Nanobody design against a MoaD/ThiS family protein

The target was a MoaD/ThiS family protein from a Candidatus Bathyarchaeota archaeon.

Target sequence, possibly one domain of the protein: MEVRIRYLSREMAKLFGSDKKREIISLSDNAKYEDLLNLLNEKYKKAVETLYGGKYREMMSDVFMFICEGNFVEGMSDKKINPNSEVLVAYADIGG

Starting nanobody, numbered sequentially rather than by an antibody scheme: EVQLVESGGGLVQAGGSLRLSCVASGITVEGSVFAWYRQPPGNERDWVATIANDGTRYADSVKGRFTVSRDNAKNTLYLQMNSLEPEDTATYYCWDVYRNIWGQGTLVTVSS

Backbone model:
């Protein structure tokens, strides 16, 4: 399945290795939101290492929130992805 | 046309309470995602809280002191601020997350 991702800014998109505010990610047809969050976390870790090098310690879940169909994605991580929906990536300065 | 209008800001003593309102027009607050941000004088906007259908998230600096709610009948979002500290002094903005629309802000000044 193809999953649509929307970042609120190009600067945010760079933290996930994207040069555009909208991105399409391919996952298995039975993927759950947990699988998407894991893939986004891998993209984040790779991009942050490239941009900042060394010991950047901020966890993805401490910096961002993920919203789909008006809900927090973490609250439905065990549910199958709705292929007709868009996942929004927004800043959440949750702090430590 | 979508508009967000904040109100309820003012001068309050440390330890006091204040409730901010954000009135939406052109969209309904029910079923949508909104956030509160604040901008301290001379600083960047900081995230305060986000309300979604399935819950609310808060910045650590305000957790336990601030509460976000919505009144669907009045198409209004609220930010209840308790135990205010001078560090809470800022212009407070509500934000429609999906439409990327900001209100004009309301100033909160917390004096010691």
């Amino acid at each position: 399945m193809e999953v649509r991702i929307r970042y609120l800014s190009r600067e945010m998109a760079k933290l996930f290795g994207s040069d555009k505010k909208r991105e399409i990610i391919s996952l298995s047809d039975n993927a759950k939101y947990e699988d998407l969050l894991n893939l986004l976390n891998e993209k984040y870790k790779k991009a942050v290492e490239t941009l900042y090098g060394g010991k950047y310690r901020e966890m993805m879940s401490d910096v961002f929130m993920f919203i789909c169909e008006g809900n927090f994605v973490e609250g439905m991580s065990d549910k199958k992805i709705n292929p007709n929906s868009e996942v929004l990536v927004a800043y959440a300065d949750i702090g430590g | 046309e979508v508009q967000l209008v904040e109100s309820g800001g003012g001068l309050v003593q440390a330890g006091g309470s204040l409730r901010l309102s954000c009135v939406a027009s052109g969209i309904t607050v029910e079923g949508s995602v909104f956030a509160w941000y604040r901008q301290p004088p001379g600083n960047e906007r900081d995230w305060v809280a986000t309300i979604a259908n399935d819950g609310t998230r808060y910045a650590d600096s305000v957790k336990g002191r601030f509460t976000v709610s919505r009144d669907n009948a009045k198409n209004t979002l609220y930010l209840q601020m308790n135990s205010l500290e001078p560090e809470d002094t800022a212009t407070y903005y509500c934000w429609d997350v999906y439409r990327n629309i900001w209100g004009q802000g309301t100033l909160v000044t917390v004096s010691s």

Every structure and outcome here was a computed prediction, and none was measured in a lab.

The first step made D54N and R57K in the binder's CDR2. Together they were predicted to help binding. N54, like the aspartate before it, lay against target N71 and F72 and hydrogen-bonded to the F72 backbone. K57 kept the arginine's contact with target F72 and its salt bridge to E74, and now also packed against E74. That closer fit may have helped, but neither edit was tried alone. Both were carried forward into the incumbent, the best design so far.

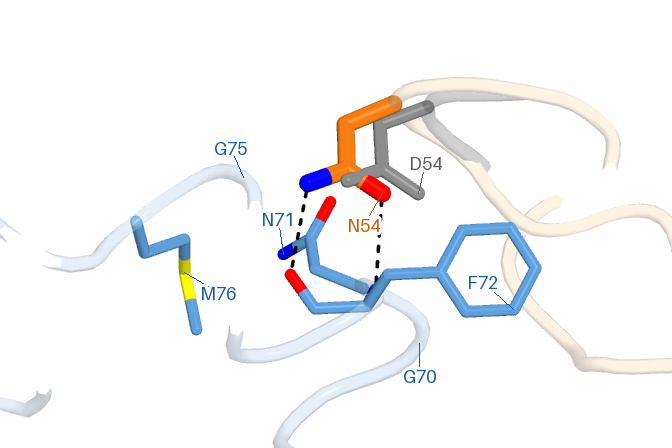
D54N beside target G70, N71, F72, G75 and M76, with the old side chain gray, the new one orange and the target blue. Only one of the repeated predictions is pictured each time, with dashes for its possible hydrogen bonds; the text goes by what most predictions agree on, which may be fewer bonds.

The variant with A52G and T56L, both in CDR2, was predicted to bind far worse than the incumbent. A52 had rested against target N71 and F72, whereas glycine, lacking the methyl group, only grazed G70 and F72. Binder N53 also lost a hydrogen bond to the target G70 backbone. Position 56 hardly reached F72 with either side chain. A looser loop around position 52 was a plausible cause, though T56L could have contributed.

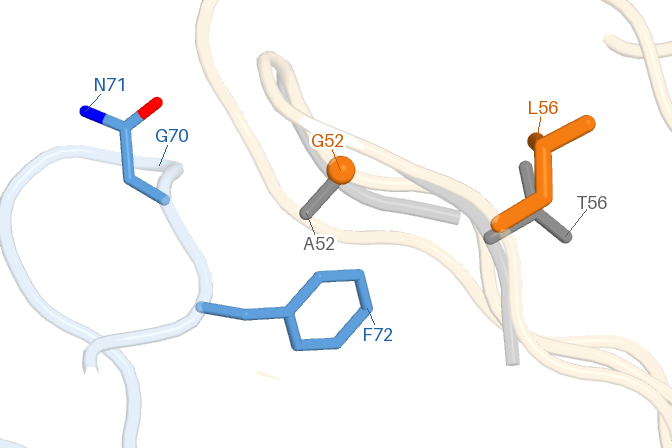
A52G and T56L with target G70, N71 and F72.

For G55P and T56I in CDR2, the predicted outcome against the incumbent was a large loss. Both original residues had only brushed target F72, yet the variant could not be placed reliably on the target. Such light contacts did not explain the result. Proline restricts the backbone far more than glycine does, so it may have distorted the loop.

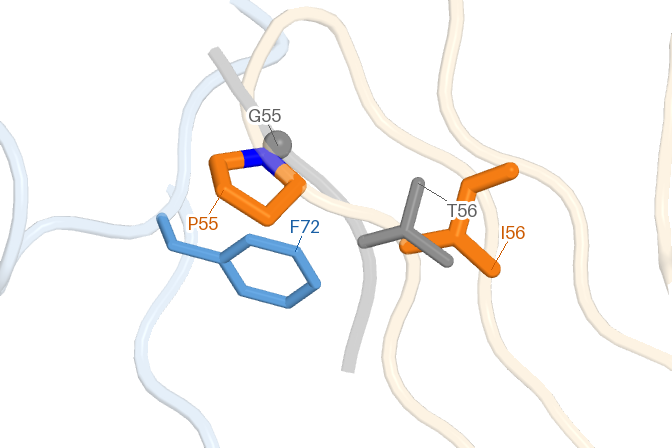
G55P and T56I near target F72.

The next step paired N53K in CDR2 with Y98R in CDR3, which improved predicted binding. K53 kept the packing and the backbone-to-backbone hydrogen bond with target G70, traded a further bond to the G70 backbone for one to the E69 backbone, and reached N71. Lysine's long, flexible chain may have suited this target loop. R98 retained the tyrosine's backbone hydrogen bond to target R6 and its contact with L88 but gave up I67, while binder V97 gained contact with target M65. The pair shared the credit and entered the incumbent.

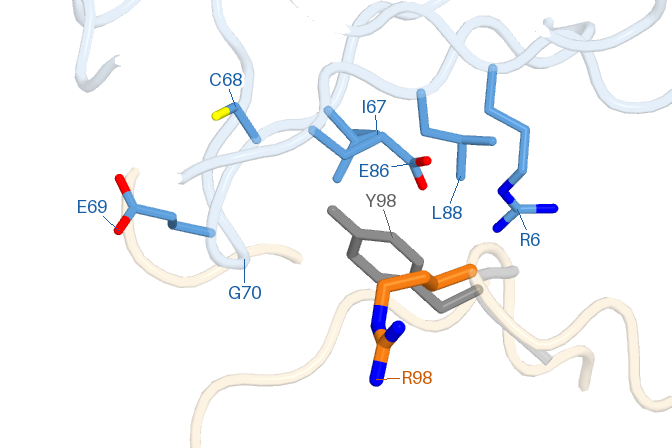
Y98R among target R6, I67, E69, G70, E86 and L88.

With G31Y in CDR1 and Y58T in CDR2, the modelled nanobody bound worse. Tyrosine at 31 only skimmed target G70, as glycine had, and position 58 made no consistent target contact before or after. The contacts offered no explanation, and both edits were dropped.

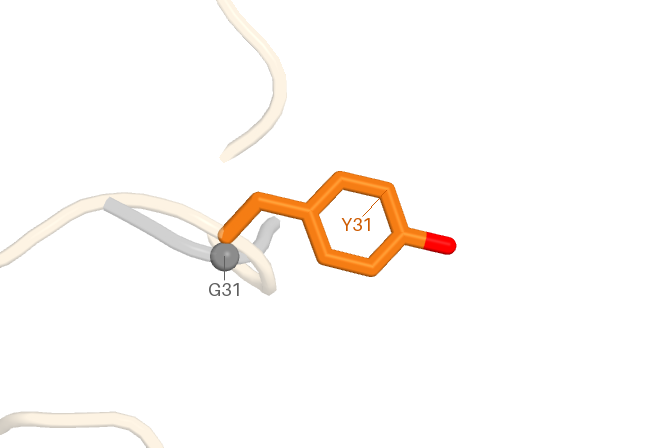
G31Y, with no target residue close enough to be drawn.

The computed result for K53I and G55R, both in CDR2, was a large loss relative to the incumbent. No dependable binding pose emerged, so there were no new contacts to compare. K53 had engaged target E69, G70 and N71, and G55 had sat at the edge of F72. Isoleucine's side chain cannot form hydrogen bonds, and arginine adds bulk and charge where glycine had neither, so either edit might have been responsible.

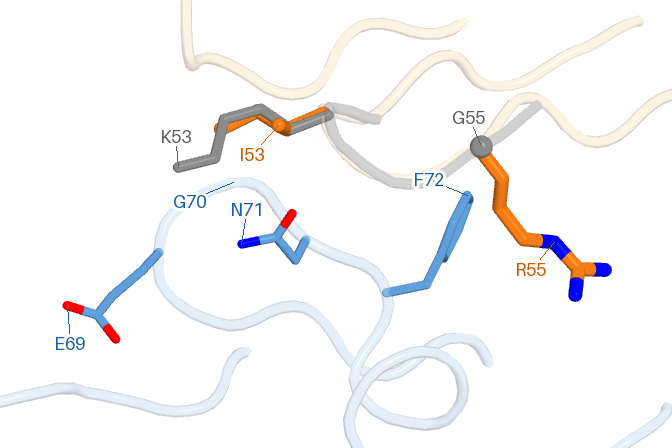
K53I and G55R beside target E69, G70, N71 and F72.

Another CDR2 step combined K53R and N54R. It badly hurt predicted binding and left the nanobody's placement uncertain. K53 and N54 had followed the target loop from E69 to F72, hydrogen-bonding to its backbone. Arginine preserved the charge at 53, but adjacent large, positive side chains may have been too much for such a close fit.

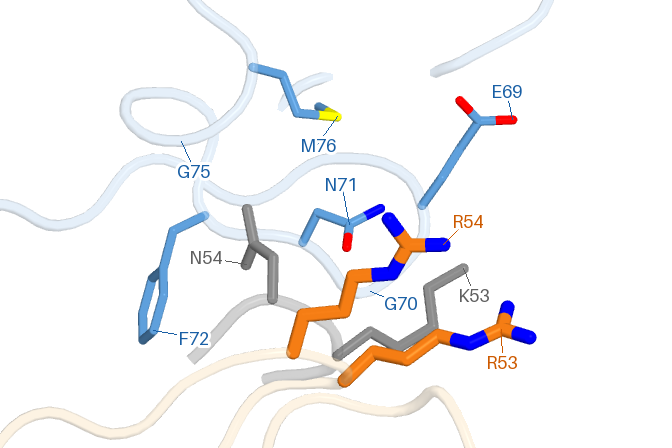
K53R and N54R laid onto the earlier design's pose, with target E69 to F72, G75 and M76.

The variant carrying K53R and K57Y in CDR2 was expected to bind far worse, and it had no trustworthy pose. In the incumbent, K53 had held the target loop around G70, while K57 had touched target F72 and I94 and formed the salt bridge with E74. Tyrosine could not supply that charge pair, although its effect could not be separated from that of K53R.

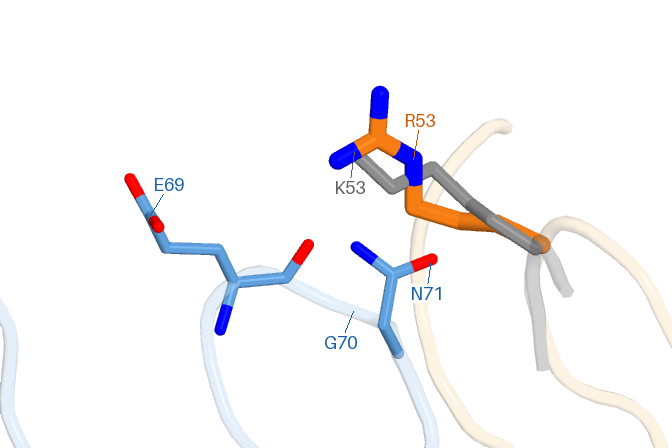
K53R superimposed on the earlier design's pose, beside target E69, G70 and N71.

For T50F in CDR2 and R98W in CDR3, the predicted outcome was a gain over the incumbent. F50 kept the threonine's contacts with target M65 and F72 and extended to A92. W98 preserved the backbone hydrogen bond to target R6 and the contact with L88, and added I67 and E86. Binder K57 picked up target M65 as binder V97 lost it, and binder N100 met target L8. The aromatic rings probably covered this largely hydrophobic surface more fully, though their separate shares were unknown. Both edits joined the incumbent.

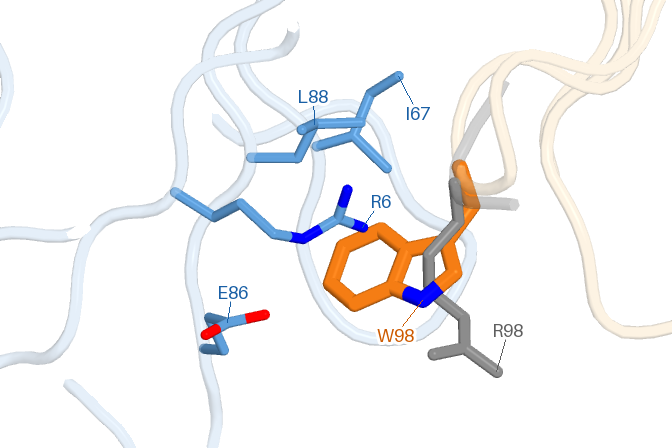
R98W with target R6, I67, E86 and L88.

Next came S32R in CDR1 with G55Y in CDR2, which sharply weakened predicted binding. S32 had made only glancing contact with target G70, and G55 with target F72. The variant settled into no reliable pose. The larger side chains may have crowded the rim of the interface or reshaped the binder's loops, but the contacts could not show this.

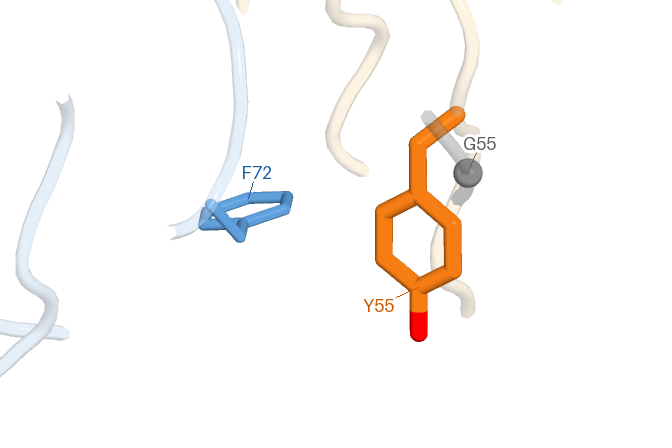
G55Y near target F72.

The variant with G31R in CDR1 and K57Y in CDR2 was modelled as binding worse. R31 only brushed target E69 and G70, little more than glycine had done. Y57 stayed against target F72 but lost the M65 contact and the E74 salt bridge. Binder N54 also lost its backbone hydrogen bond to target N71, while binder V33 gained contact with F72. The missing charge pair was a likely contributor, and the incumbent stood.

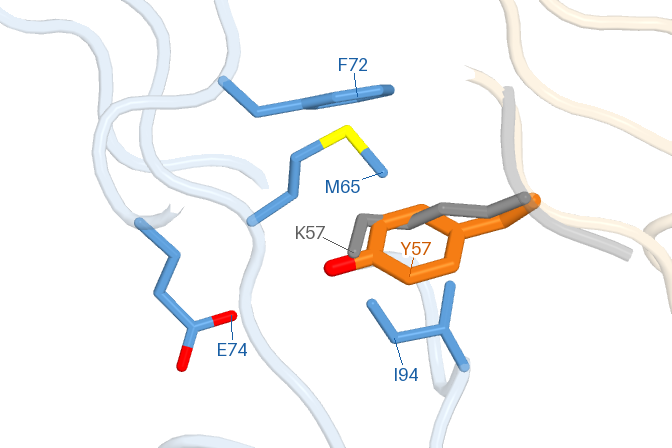
K57Y with target M65, F72, E74 and I94.

Against the incumbent, N54R in CDR2 and W98Y in CDR3 gave a large predicted loss, with no convincing arrangement of the complex. N54 had fitted against target N71 and F72, and W98 had covered target I67, E86 and L88. Tyrosine at 98 had been compatible with a defined pose in earlier designs, so suspicion fell more on the arginine.

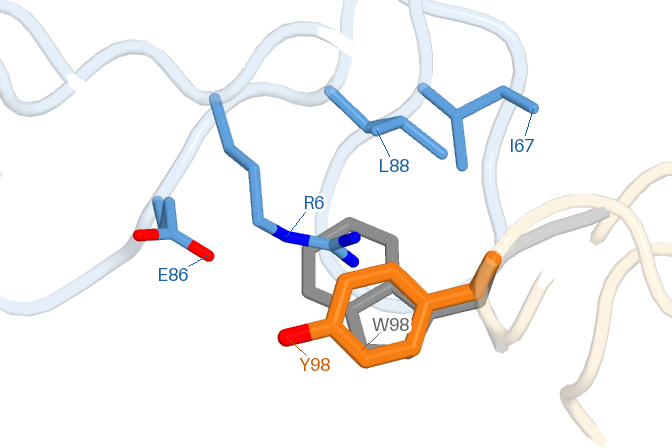
W98Y laid onto the earlier design's pose, with target R6, I67, E86 and L88.

The following step joined G31F in CDR1 to N54R in CDR2. It greatly reduced predicted binding, and the pose was unresolved. G31 had scarcely reached target G70, whereas N54 had hydrogen-bonded with target N71 and F72. Every variant containing N54R had fared this way, which suggested that arginine fitted poorly there, although it always came with another edit.

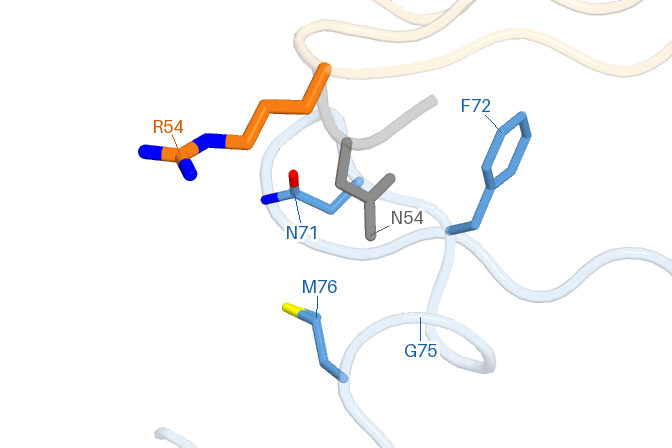
N54R placed on the earlier design's pose, near target N71, F72, G75 and M76.

With S32D and V33F in CDR1, the nanobody was predicted to bind worse. Position 32 remained at the fringe of target G70. F33 kept the valine's contacts with target I67 and G70 and added M65 and F72, but binder K57 lost its contact with M65. The ring may have intruded on space that binder F50 and K57 already used. Touching more of the target did not by itself make a better design.

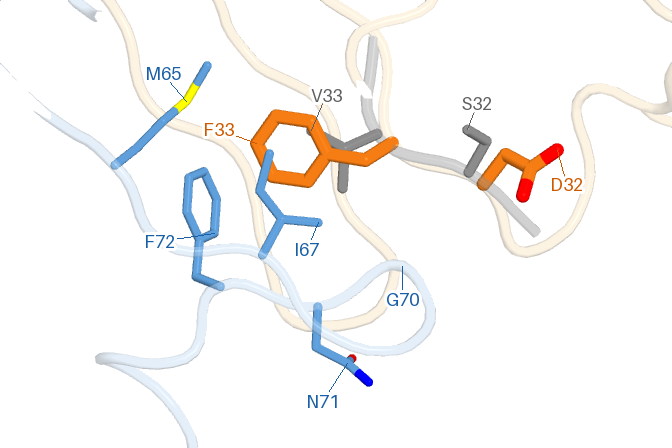
S32D and V33F with target M65, I67, G70, N71 and F72.

The computed outcome for N54Y in CDR2 and W95E in CDR3 was a large loss against the incumbent, and no binding mode could be assigned with confidence. W95 had lain against target L8, a hydrophobic partner ill suited to glutamate. Tyrosine at 54 put a large ring where asparagine had met target N71 and F72. Either change could have unsettled the interface.

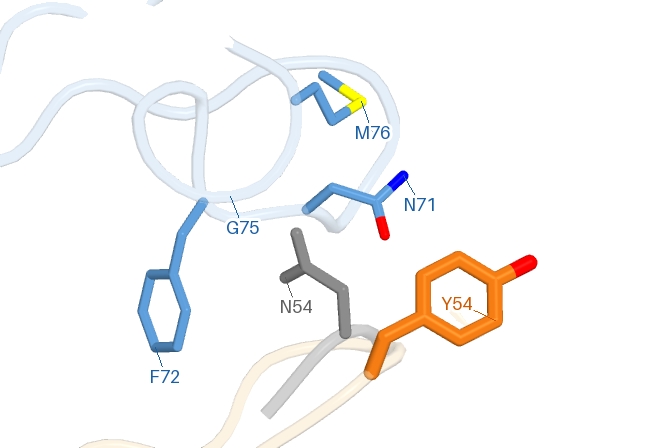
N54Y overlaid on the earlier design's pose, with target N71, F72, G75 and M76.

A further CDR2 step made F50L and K53T, and it hurt predicted binding severely. L50 still touched target M65 and F72 but no longer reached A92. T53 hydrogen-bonded to the target G70 backbone but lacked the lysine's bond to E69 and its packing against G70 and N71. Binder K57 also lost target M65. The smaller side chains seemed to leave the interface underfilled.

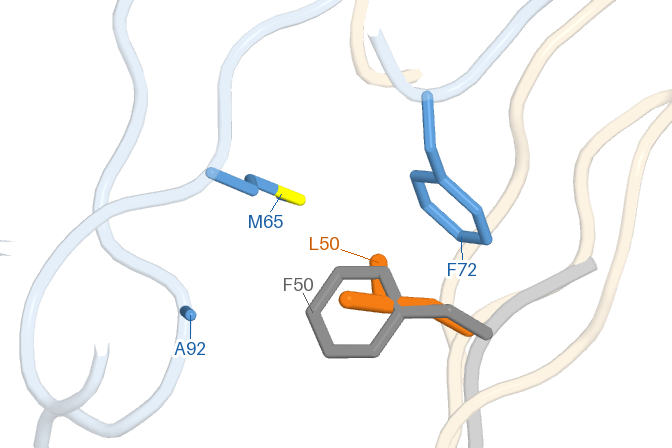
F50L with target M65, F72 and A92.

The variant with S32D in CDR1 and N54E in CDR2 was predicted to bind about as well as the incumbent, which stayed in place. D32, like serine, only grazed target G70. E54 kept the backbone hydrogen bond to target N71 but lost the packing against N71 and F72 and the bond to the F72 backbone. Binder F50 lost target A92, and binder A52 and K53 lost target N71. The contacts did not explain why this cost so little. The tolerance of S32D here hinted that V33F had driven the earlier CDR1 loss.

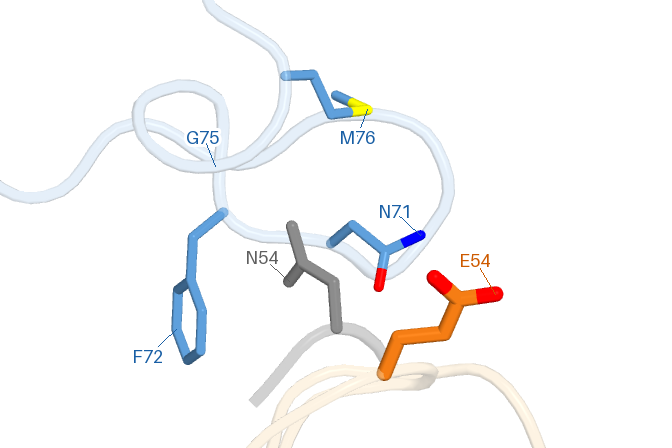
N54E beside target N71, F72, G75 and M76.

For N54D in CDR2 and W98E in CDR3, the predicted outcome against the incumbent was a loss. D54 kept its packing against target N71 and its bond to the F72 backbone, but lost the F72 packing and the hydrogen bond to N71. Binder A52 also lost target N71. E98 retained target R6, I67 and L88 but not E86, where like charges may have repelled. Neither edit was kept.

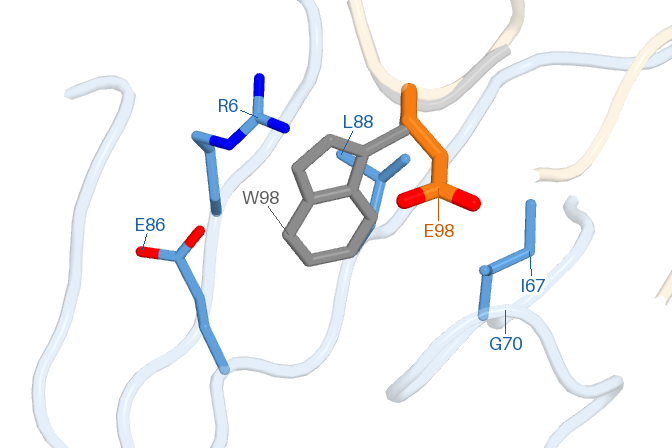
W98E with target R6, I67, G70, E86 and L88.

The next step made A52Y and N54V in CDR2, which were predicted to hurt binding greatly and yielded no reliable pose. In the incumbent, A52 and N54 had both lain against target N71 and F72, and N54 had also hydrogen-bonded to them. Tyrosine may have been too large for the alanine's space, and valine's branched, nonpolar side chain may have disturbed those bonds. The two effects could not be separated, and both edits were dropped.

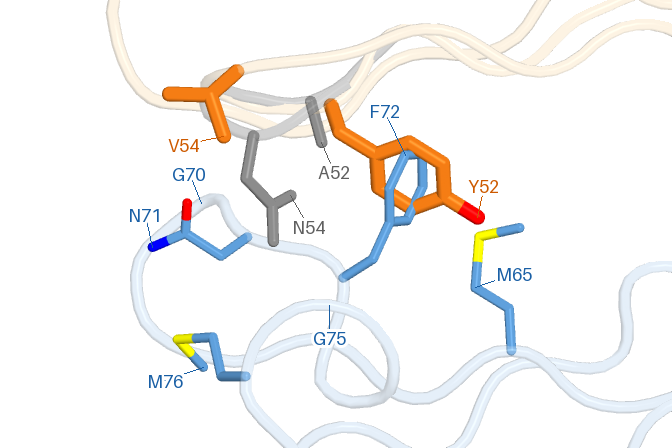
A52Y and N54V laid onto the earlier design's pose, with target M65, G70, N71, F72, G75 and M76.

The best design overall carried T50F, N53K, D54N, R57K and Y98W relative to the start. It was predicted to bind far better than the starting nanobody, and its interface was modelled with confidence.

Final sequence: EVQLVESGGGLVQAGGSLRLSCVASGITVEGSVFAWYRQPPGNERDWVAFIAKNGTKYADSVKGRFTVSRDNAKNTLYLQMNSLEPEDTATYYCWDVWRNIWGQGTLVTVSS

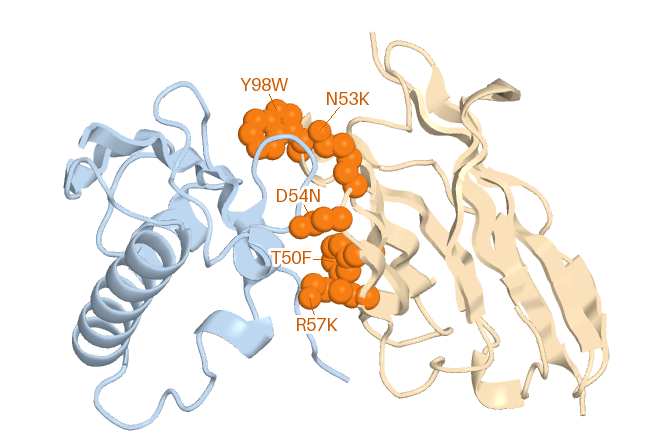
The final complex, with the target pale blue, the binder pale orange and the side chains that differ from the start as orange spheres.

Taken together, the predictions favored a binder whose CDR2 followed the target loop from E69 to F72. That meant a small alanine at binder position 52, a lysine at 53 to reach the loop's backbone, and asparagine at 54, where glutamate was tolerated alongside S32D. A lysine at binder position 57 supplied a positive partner for target E74. The predictions also favored aromatic side chains over the target's hydrophobic surface: binder F50 against M65, F72 and A92, binder W98 against I67, L88 and neighboring E86, and binder W95 against L8. In the framework, binder Y37 bonded to the backbone of target A92 and binder W47 rested against target I94, though neither was varied.

The predictions disfavored variants that replaced binder G55, put bulky residues at 31 or 33, changed A52 to glycine or tyrosine, replaced K53, or put arginine, tyrosine or valine at 54. The same held for variants that lost the positive charge at 57, shrank F50 to leucine, or had glutamate at 95 or 98. Because every step changed two residues, these preferences were inferred from pairs of edits, and they were best supported where a pattern recurred with different partners.